# A nanobody against a DUF4369 domain

A binding site built from both strands and loops poses a double problem: a partner must cover its hydrophobic side chains while finding hydrogen bonds for the polar groups beside them. The target here, a DUF4369 domain-containing protein from Gammaproteobacteria, offers such a surface to a nanobody. All structures and binding effects described are model predictions, not experimental findings.

Target sequence: MRHFFIISILFITVTLQAQQGFSIKGNIQNIKPGTLVFLMNGSDGKTIATDTVKNGQFQLKGKVAEPDIFQVGFVGFKEAIDLFMENNAIVIDGDFNSLNNVTIKGSAIEQDYLD

Starting nanobody: EVQLVESGGGLVQTGGSLRLSCTASGSISSLSLVGWYRQVPGTQYELVAGIFSNGVINYEDSVKGRFTISRDNAKNTLYLQMNSLKPEDTGMYYCAGWLVSRRSYSWGQGTQVTVSS

The two are predicted to dock like this:
Amino acid sequence: MRHFFIISILFITVTLQAQQGFSIKGNIQNIKPGTLVFLMNGSDGKTIATDTVKNGQFQLKGKVAEPDIFQVGFVGFKEAIDLFMENNAIVIDGDFNSLNNVTIKGSAIEQDYLD
Amino acid sequence: EVQLVESGGGLVQTGGSLRLSCTASGSISSLSLVGWYRQVPGTQYELVAGIFSNGVINYEDSVKGRFTISRDNAKNTLYLQMNSLKPEDTGMYYCAGWLVSRRSYSWGQGTQVTVSS
Repeated sequence: MRHFFIISILFITVTLQAQQGFSIKGNIQNIKPGTLVFLMNGSDGKTIATDTVKNGQFQLKGKVAEPDIFQVGFVGFKEAIDLFMENNAIVIDGDFNSLNNVTIKGSAIEQDYLD
Repeated sequence: EVQLVESGGGLVQTGGSLRLSCTASGSISSLSLVGWYRQVPGTQYELVAGIFSNGVINYEDSVKGRFTISRDNAKNTLYLQMNSLKPEDTGMYYCAGWLVSRRSYSWGQGTQVTVSS
């Protein structure tokens, strides 16, 4: 009687690059140079990253534990950009005079959120 | 909700010092950015000094080295120590912080700082 060996399926654990952090690149027209930008967790308000605007551009980098709602705020300004994000590359394009109409790319549900 | 109450303003001569206090009715740490703003000509508000909830501190360039912001979480109080005051520092100073649940700032009523020549 031959014994059949159970072939153990080797789980190739593909360590996805999803362990990389997020990056948010902002391109905002009509924003004053030197404006301070900060990313906040939308649930508890903890600041995740900050940057200073130069030439209409800013970059926010870091790592989040899980996908969630976040806010991008601008110091001294009452409006913020709401953002559903995870640890991936995100691009925000818009105009500081109309922060409700920014375009967000790289978020899984950014179009539904903006509606 | 977080309510903010300022105190410590007043009249002082050039070169003098003042210490502003801002007491919060709730946990001051629930504000993602808490700081001192002053009104500038044209009805705009500028951040004079602020503390982000991650501990990052920001000062306006004109006050660096003269003003010091600090926070006492046990007393729910934010402070602004203003040294070497100049007439240009005259204005209404507001304690304010960003509250994510409201997508807005909570503002105090302001305290007047007047620096005489």

Residues are numbered sequentially along each chain, without an antibody numbering scheme. Every swap is in the binder, and each variant is compared with its parent, the best design up to that point.

## The hydrophobic patch and the charged edge

The first variant swaps L to H at position 33 in CDR1 and F to M at position 52 in CDR2. L33 rests on the target's F38 and V75, while F52 spans its L36, F38, T47, T50 and V75. With both swaps made, the binder is predicted to grip far more loosely than the parent. No reliable pose emerges. Adding polarity and removing a broad ring could each disturb this patch, and their effects cannot be separated.

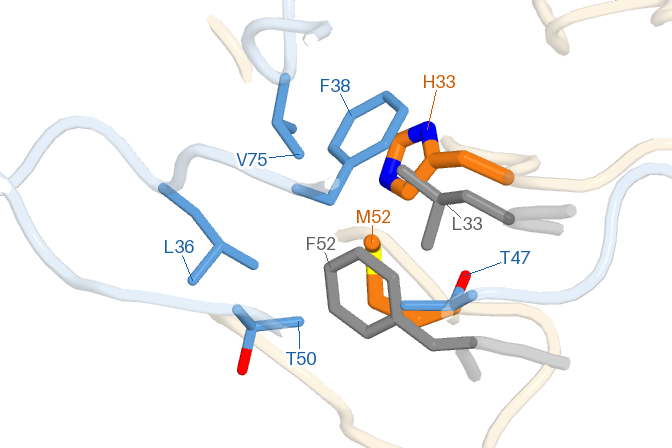
L to H at 33 and F to M at 52 by target L36, F38, T47, T50 and V75, with old side chains gray, new ones orange and target residues blue. These views use one predicted model apiece and draw its polar contacts as dashes; the description keeps to bonds found in a majority of the models.

In CDR3, R103 forms a salt bridge with the target's D82, lies against that residue and hydrogen bonds to the backbone of its A80. After a swap of R to Q at position 103, the binder is expected to bind much more weakly. Its placement becomes uncertain. Glutamine can donate hydrogen bonds, but it probably lacks the charge and reach to serve both partners.

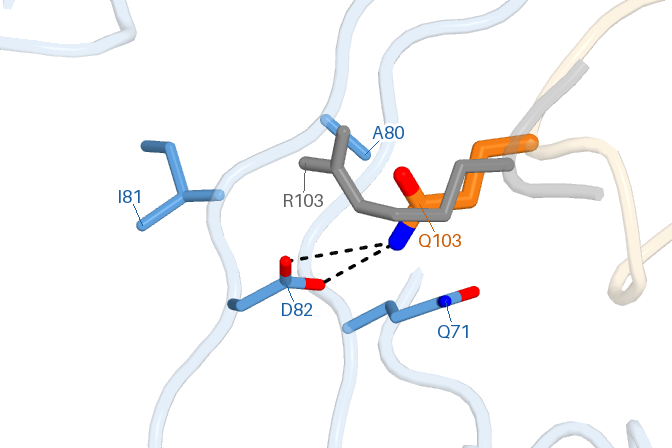
R to Q at 103, with target Q71, A80, I81 and D82.

The next variant swaps L to M at position 33, where leucine meets the target's F38 and V75. Predicted affinity improves, and M33 is carried forward. Methionine keeps both contacts, and the binder's V100 now also touches the target's G42. An unbranched, flexible chain may settle more easily on this patch, though the contacts alone do not establish why.

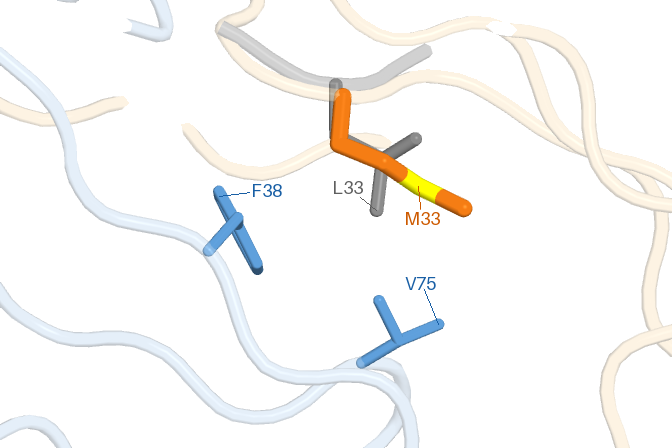
L to M at 33, with target F38 and V75.

## CDR2 and CDR3 across the strands

In this parent, the binder's F52 covers the target's F38, T47, T50 and V75. Swapping F to Q at position 52 sends predicted binding sharply downward. The complex has no dependable geometry. A flexible amide is presumably a poor substitute for a flat hydrophobic face.

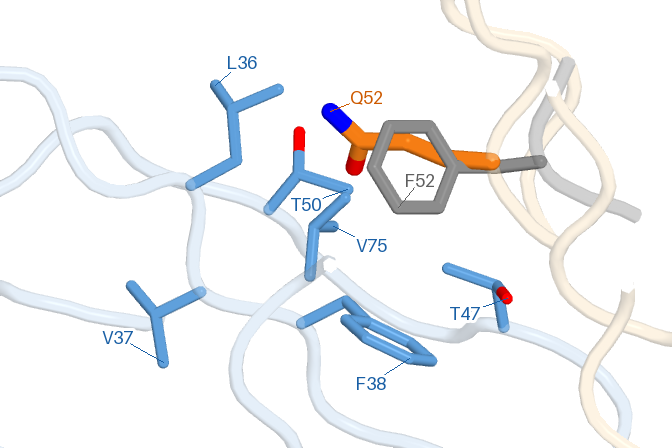
F to Q at 52, laid onto the earlier design's pose, with target L36, V37, F38, T47, T50 and V75.

Another variant swaps R to P at position 103, replacing the partner of the target's D82 and A80 backbone. It is expected to associate far less readily than the parent, and no convincing arrangement is found. Proline offers neither charge nor a hydrogen bond donor, and it may also bend CDR3 unfavorably.

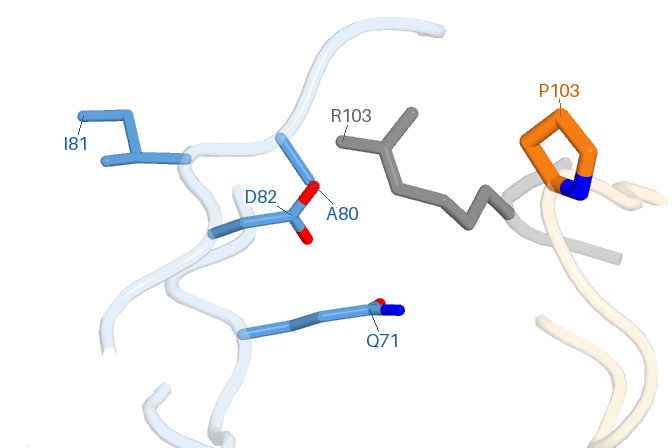
R to P at 103, laid onto the earlier design's pose, with target Q71, A80, I81 and D82.

Two swaps come together next: S to R at position 53 and W to Y at position 98. S53 hydrogen bonds to the target's T47 and to the backbone at its G45 and T47. W98 lies against the target's F38, M40, K78 and A80 and hydrogen bonds to its Q71. Once these swaps are made, the modelled grip is much looser, with no settled pose. Arginine may crowd a site suited to serine, or tyrosine may fail to match the indole's breadth and donor position.

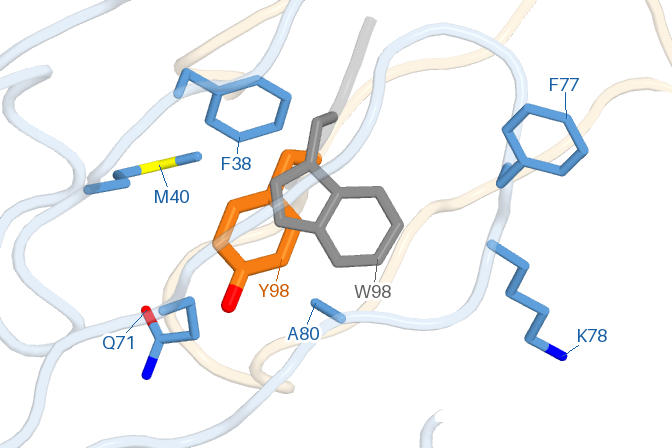
W to Y at 98, with target F38, M40, Q71, F77, K78 and A80.

The binder's N58, in CDR2, touches only the target's L36. After a swap of N to H at position 58, the binder is predicted to bind more tightly, and H58 joins M33 in the parent. The contact is still with that one leucine. A flat imidazole plausibly covers it better than a small amide while remaining comfortable in water.

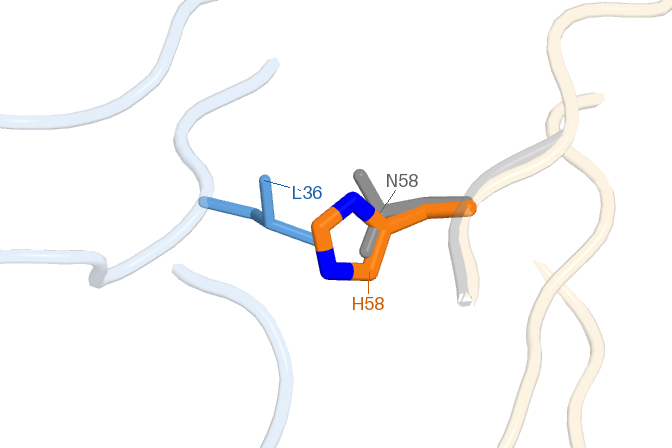
N to H at 58, with target L36.

## The rim of the interface

The next variant pairs V to N at position 100 with Y to V at position 105. V100 contacts the target's M40, G42, G45 and Q71, and its backbone hydrogen bonds to that glutamine. Y105 lies on the target's G76 and F77 and hydrogen bonds to the G76 backbone. Predicted affinity is severely compromised, and the binding mode is unresolved. Asparagine may be costly to bury at 100, while valine at 105 has no side-chain donor for the target's loop. Either could be responsible.

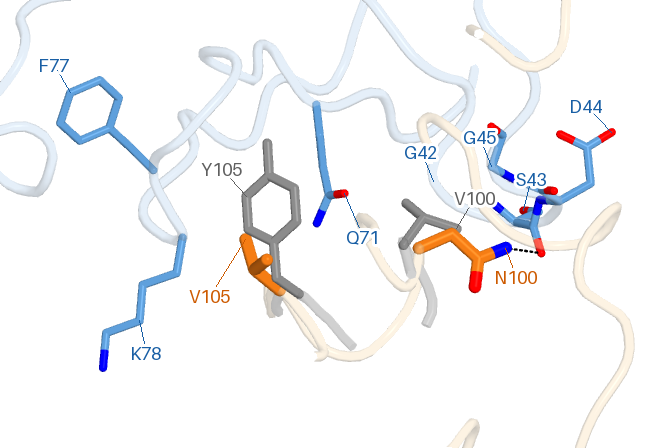
V to N at 100 and Y to V at 105, with target G42, S43, D44, G45, Q71, F77 and K78.

In CDR1, S32 touches the target's M40 and hydrogen bonds to its G45 backbone, while the serine's own backbone bonds to the target's T47. With a swap of S to D at position 32, computed binding falls steeply. No trustworthy pose remains. Aspartate cannot normally donate a hydrogen bond as serine does, and its charge probably sits badly near a backbone carbonyl and a methionine.

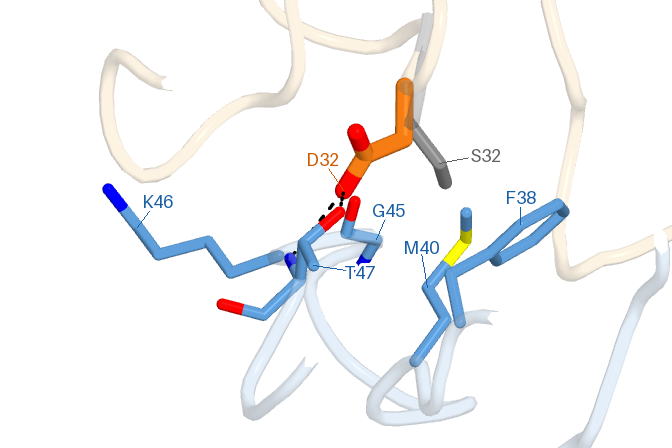
S to D at 32, with target F38, M40, G45, K46 and T47.

Moving inward, a swap of F to N at position 52 replaces the ring lying across the target's L36, F38, T47, T50 and V75. This variant is predicted to associate much less readily than the parent, and its position on the target is unclear. Asparagine seems too short and polar to cover the patch, in keeping with the glutamine result.

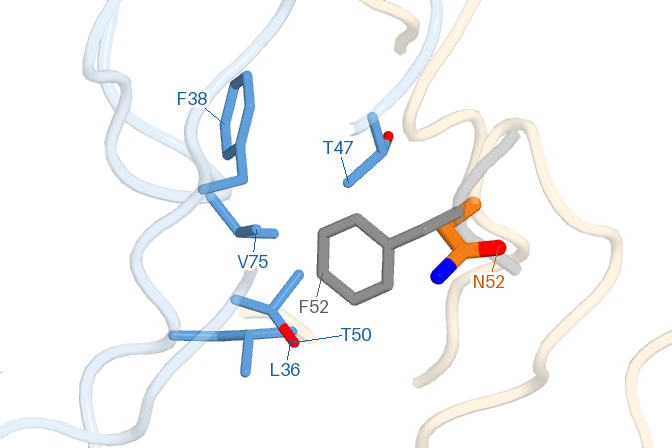
F to N at 52, with target L36, F38, T47, T50 and V75.

The following variant combines L to F at position 31 with Y to N at position 105. L31 has no persistent target contact, whereas Y105 leans on the target's G76 and F77 and bonds to the G76 backbone. With both swaps made, the binder is expected to grip more tightly, and both are carried forward. F31 likewise makes no steady contact. N105 gives up the tyrosine's contacts and hydrogen bonds to the backbone of the target's F77 instead. A compact polar group may suit this loop, or F31 may help shape CDR1, so neither swap can take the credit alone.

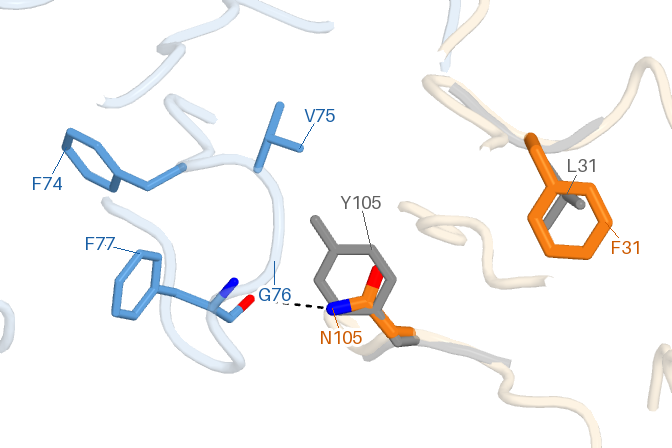
L to F at 31 and Y to N at 105, with target F74, V75, G76 and F77.

H to I at position 58 then accompanies R to T at position 103. H58 rests on the target's L36, and R103 still engages its D82 and A80 backbone. After these swaps, the binder is predicted to bind far more loosely, and no credible complex results. Losing the salt bridge would fit the other swaps at 103, so this variant says little about isoleucine at 58.

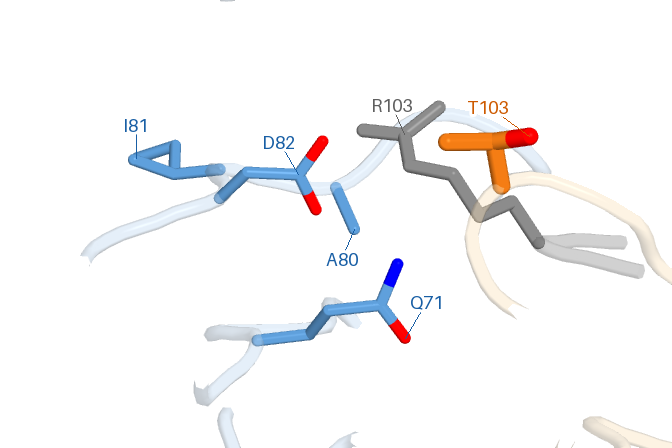
R to T at 103, with target Q71, A80, I81 and D82.

## The central aromatics and their neighbors

A swap of F to D at position 52 puts a carboxylate where the ring meets the target's L36, F38, T47, T50 and V75. Predicted affinity is badly compromised, leaving the pose in doubt. Beyond the lost surface, burying a charge here would probably strip it of water without supplying a countercharge.

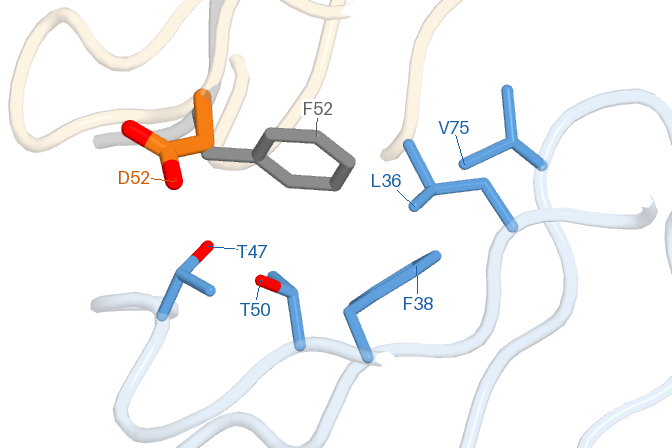
F to D at 52, with target L36, F38, T47, T50 and V75.

In CDR3, W to V at position 98 comes with V to H at position 100. W98 contacts the target's F38, M40, K78 and A80, V100 contacts its G42, G45 and Q71, and both hydrogen bond to that glutamine. Modelled binding moves strongly downward, with no well-defined docking. Valine could leave a gap where the indole was, and histidine could crowd the target's glycine-containing loop; their shares are unknown.

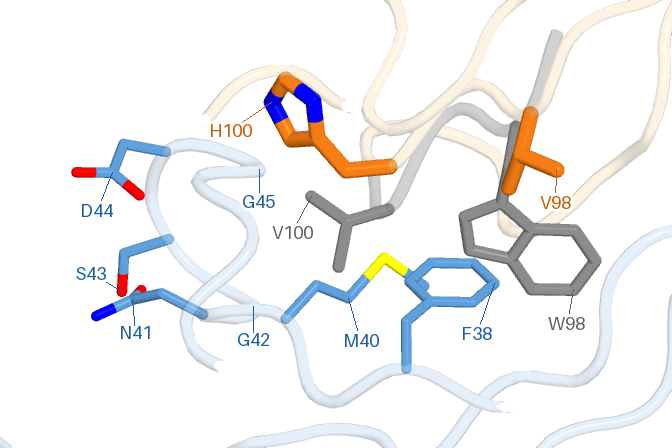
W to V at 98 and V to H at 100, with target F38, M40, N41, G42, S43, D44 and G45.

The binder's N54 touches just the target's T47. The variant with N to I at position 54 is expected to associate far less readily than the parent, and it cannot be placed reliably. One contact hardly explains so large an effect. Asparagine often adopts turn conformations that β-branched isoleucine resists, so the shape of CDR2 may be at stake.

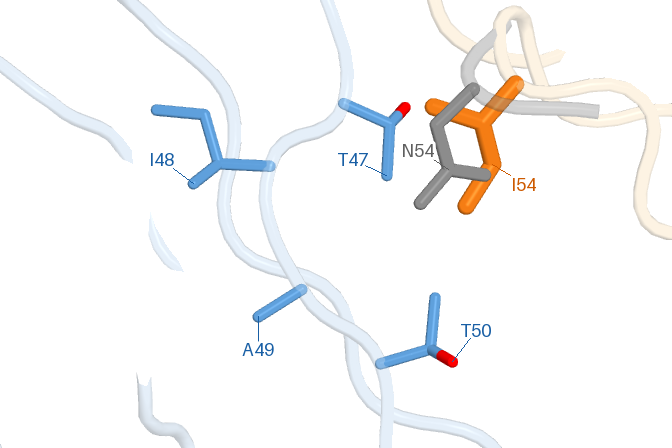
N to I at 54, with target T47, I48, A49 and T50.

Another pair is M to I at position 33 and S to N at position 53. M33 lies on the target's F38 and V75, and S53 hydrogen bonds to both the side chain and backbone of its T47. Once these swaps are made, the predicted grip is much looser than the parent's.

Here a pose persists. I33 keeps the target's V75 but loses its F38, while N53 retains the T47 bonds, adds one to the target's G45 backbone and touches its K46. Elsewhere, the binder's N54, W98 and V100 gain contacts with the target's T47 backbone, V75 and F38, respectively. However, the binder's S32 and W98 both leave the target's M40, and S32 loses its bond to the G45 backbone. The added contacts apparently do not repay the disturbed packing, though the cause could be either swap.

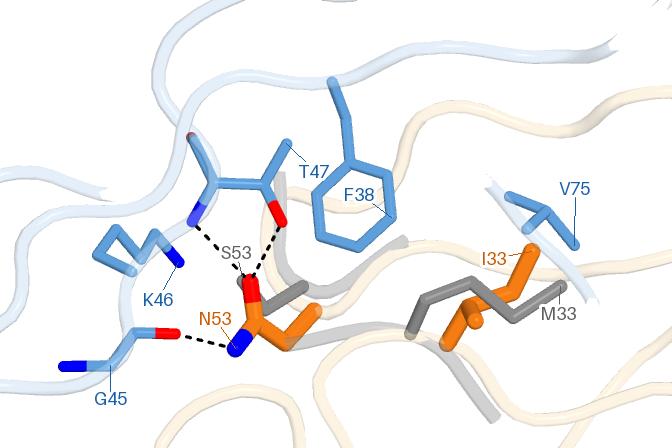
M to I at 33 and S to N at 53, with target F38, G45, K46, T47 and V75.

A swap of F to Y at position 52 adds a hydroxyl to the ring that covers the target's L36, F38, T47, T50 and V75. Afterward, the binder is expected to bind far more weakly, and no clear pose is obtained. Aromaticity alone appears insufficient: the hydroxyl may find neither room nor a partner.

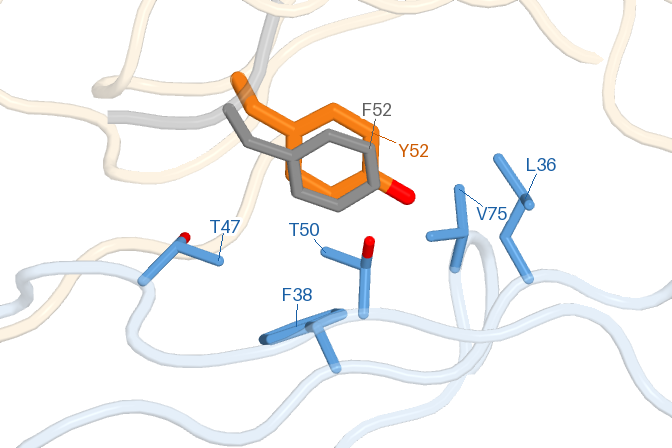
F to Y at 52, with target L36, F38, T47, T50 and V75.

## The interface as a whole

The best design carries L to F at position 31, L to M at position 33, N to H at position 58 and Y to N at position 105. It is predicted to bind far better than the starting nanobody, with a confidently modelled interface.

Final nanobody: EVQLVESGGGLVQTGGSLRLSCTASGSISSFSMVGWYRQVPGTQYELVAGIFSNGVIHYEDSVKGRFTISRDNAKNTLYLQMNSLKPEDTGMYYCAGWLVSRRSNSWGQGTQVTVSS

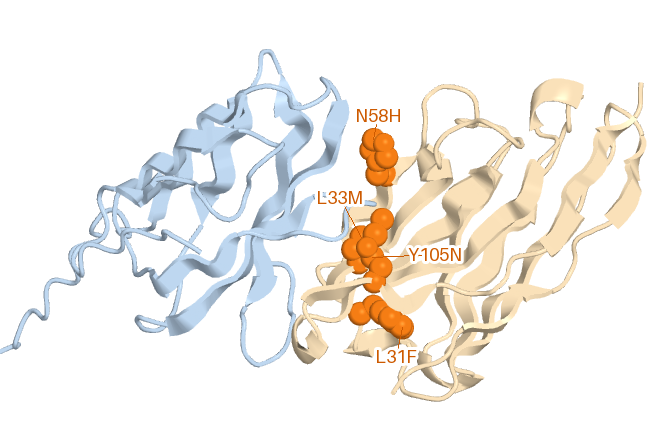
The final complex, with the target pale blue, the binder pale orange and side chains that differ from the start as orange spheres.

The predictions favor a binder that covers the target's L36, F38, M40 and V75 with closely fitted side chains. That means phenylalanine at 52, flexible methionine at 33 and histidine at 58, with framework L47 also touching the target's V75. W98 and V100 extend this cover and bond to the target's Q71, although both are only ever swapped alongside another residue.

Around this core, the predictions favor arginine at 103, whose length and charge serve the target's D82 and A80 backbone. They also favor small polar residues at 32, 53 and 54, facing the target's G45 to T47 stretch. N105, supported only together with F31, bonds to the backbone of the target's F77, and framework Y37 bonds to that of its G76.

The swaps to avoid, on these predictions, are polar or charged replacements at 52 (even tyrosine), loss of the arginine at 103, an acid at 32 and isoleucine at 54.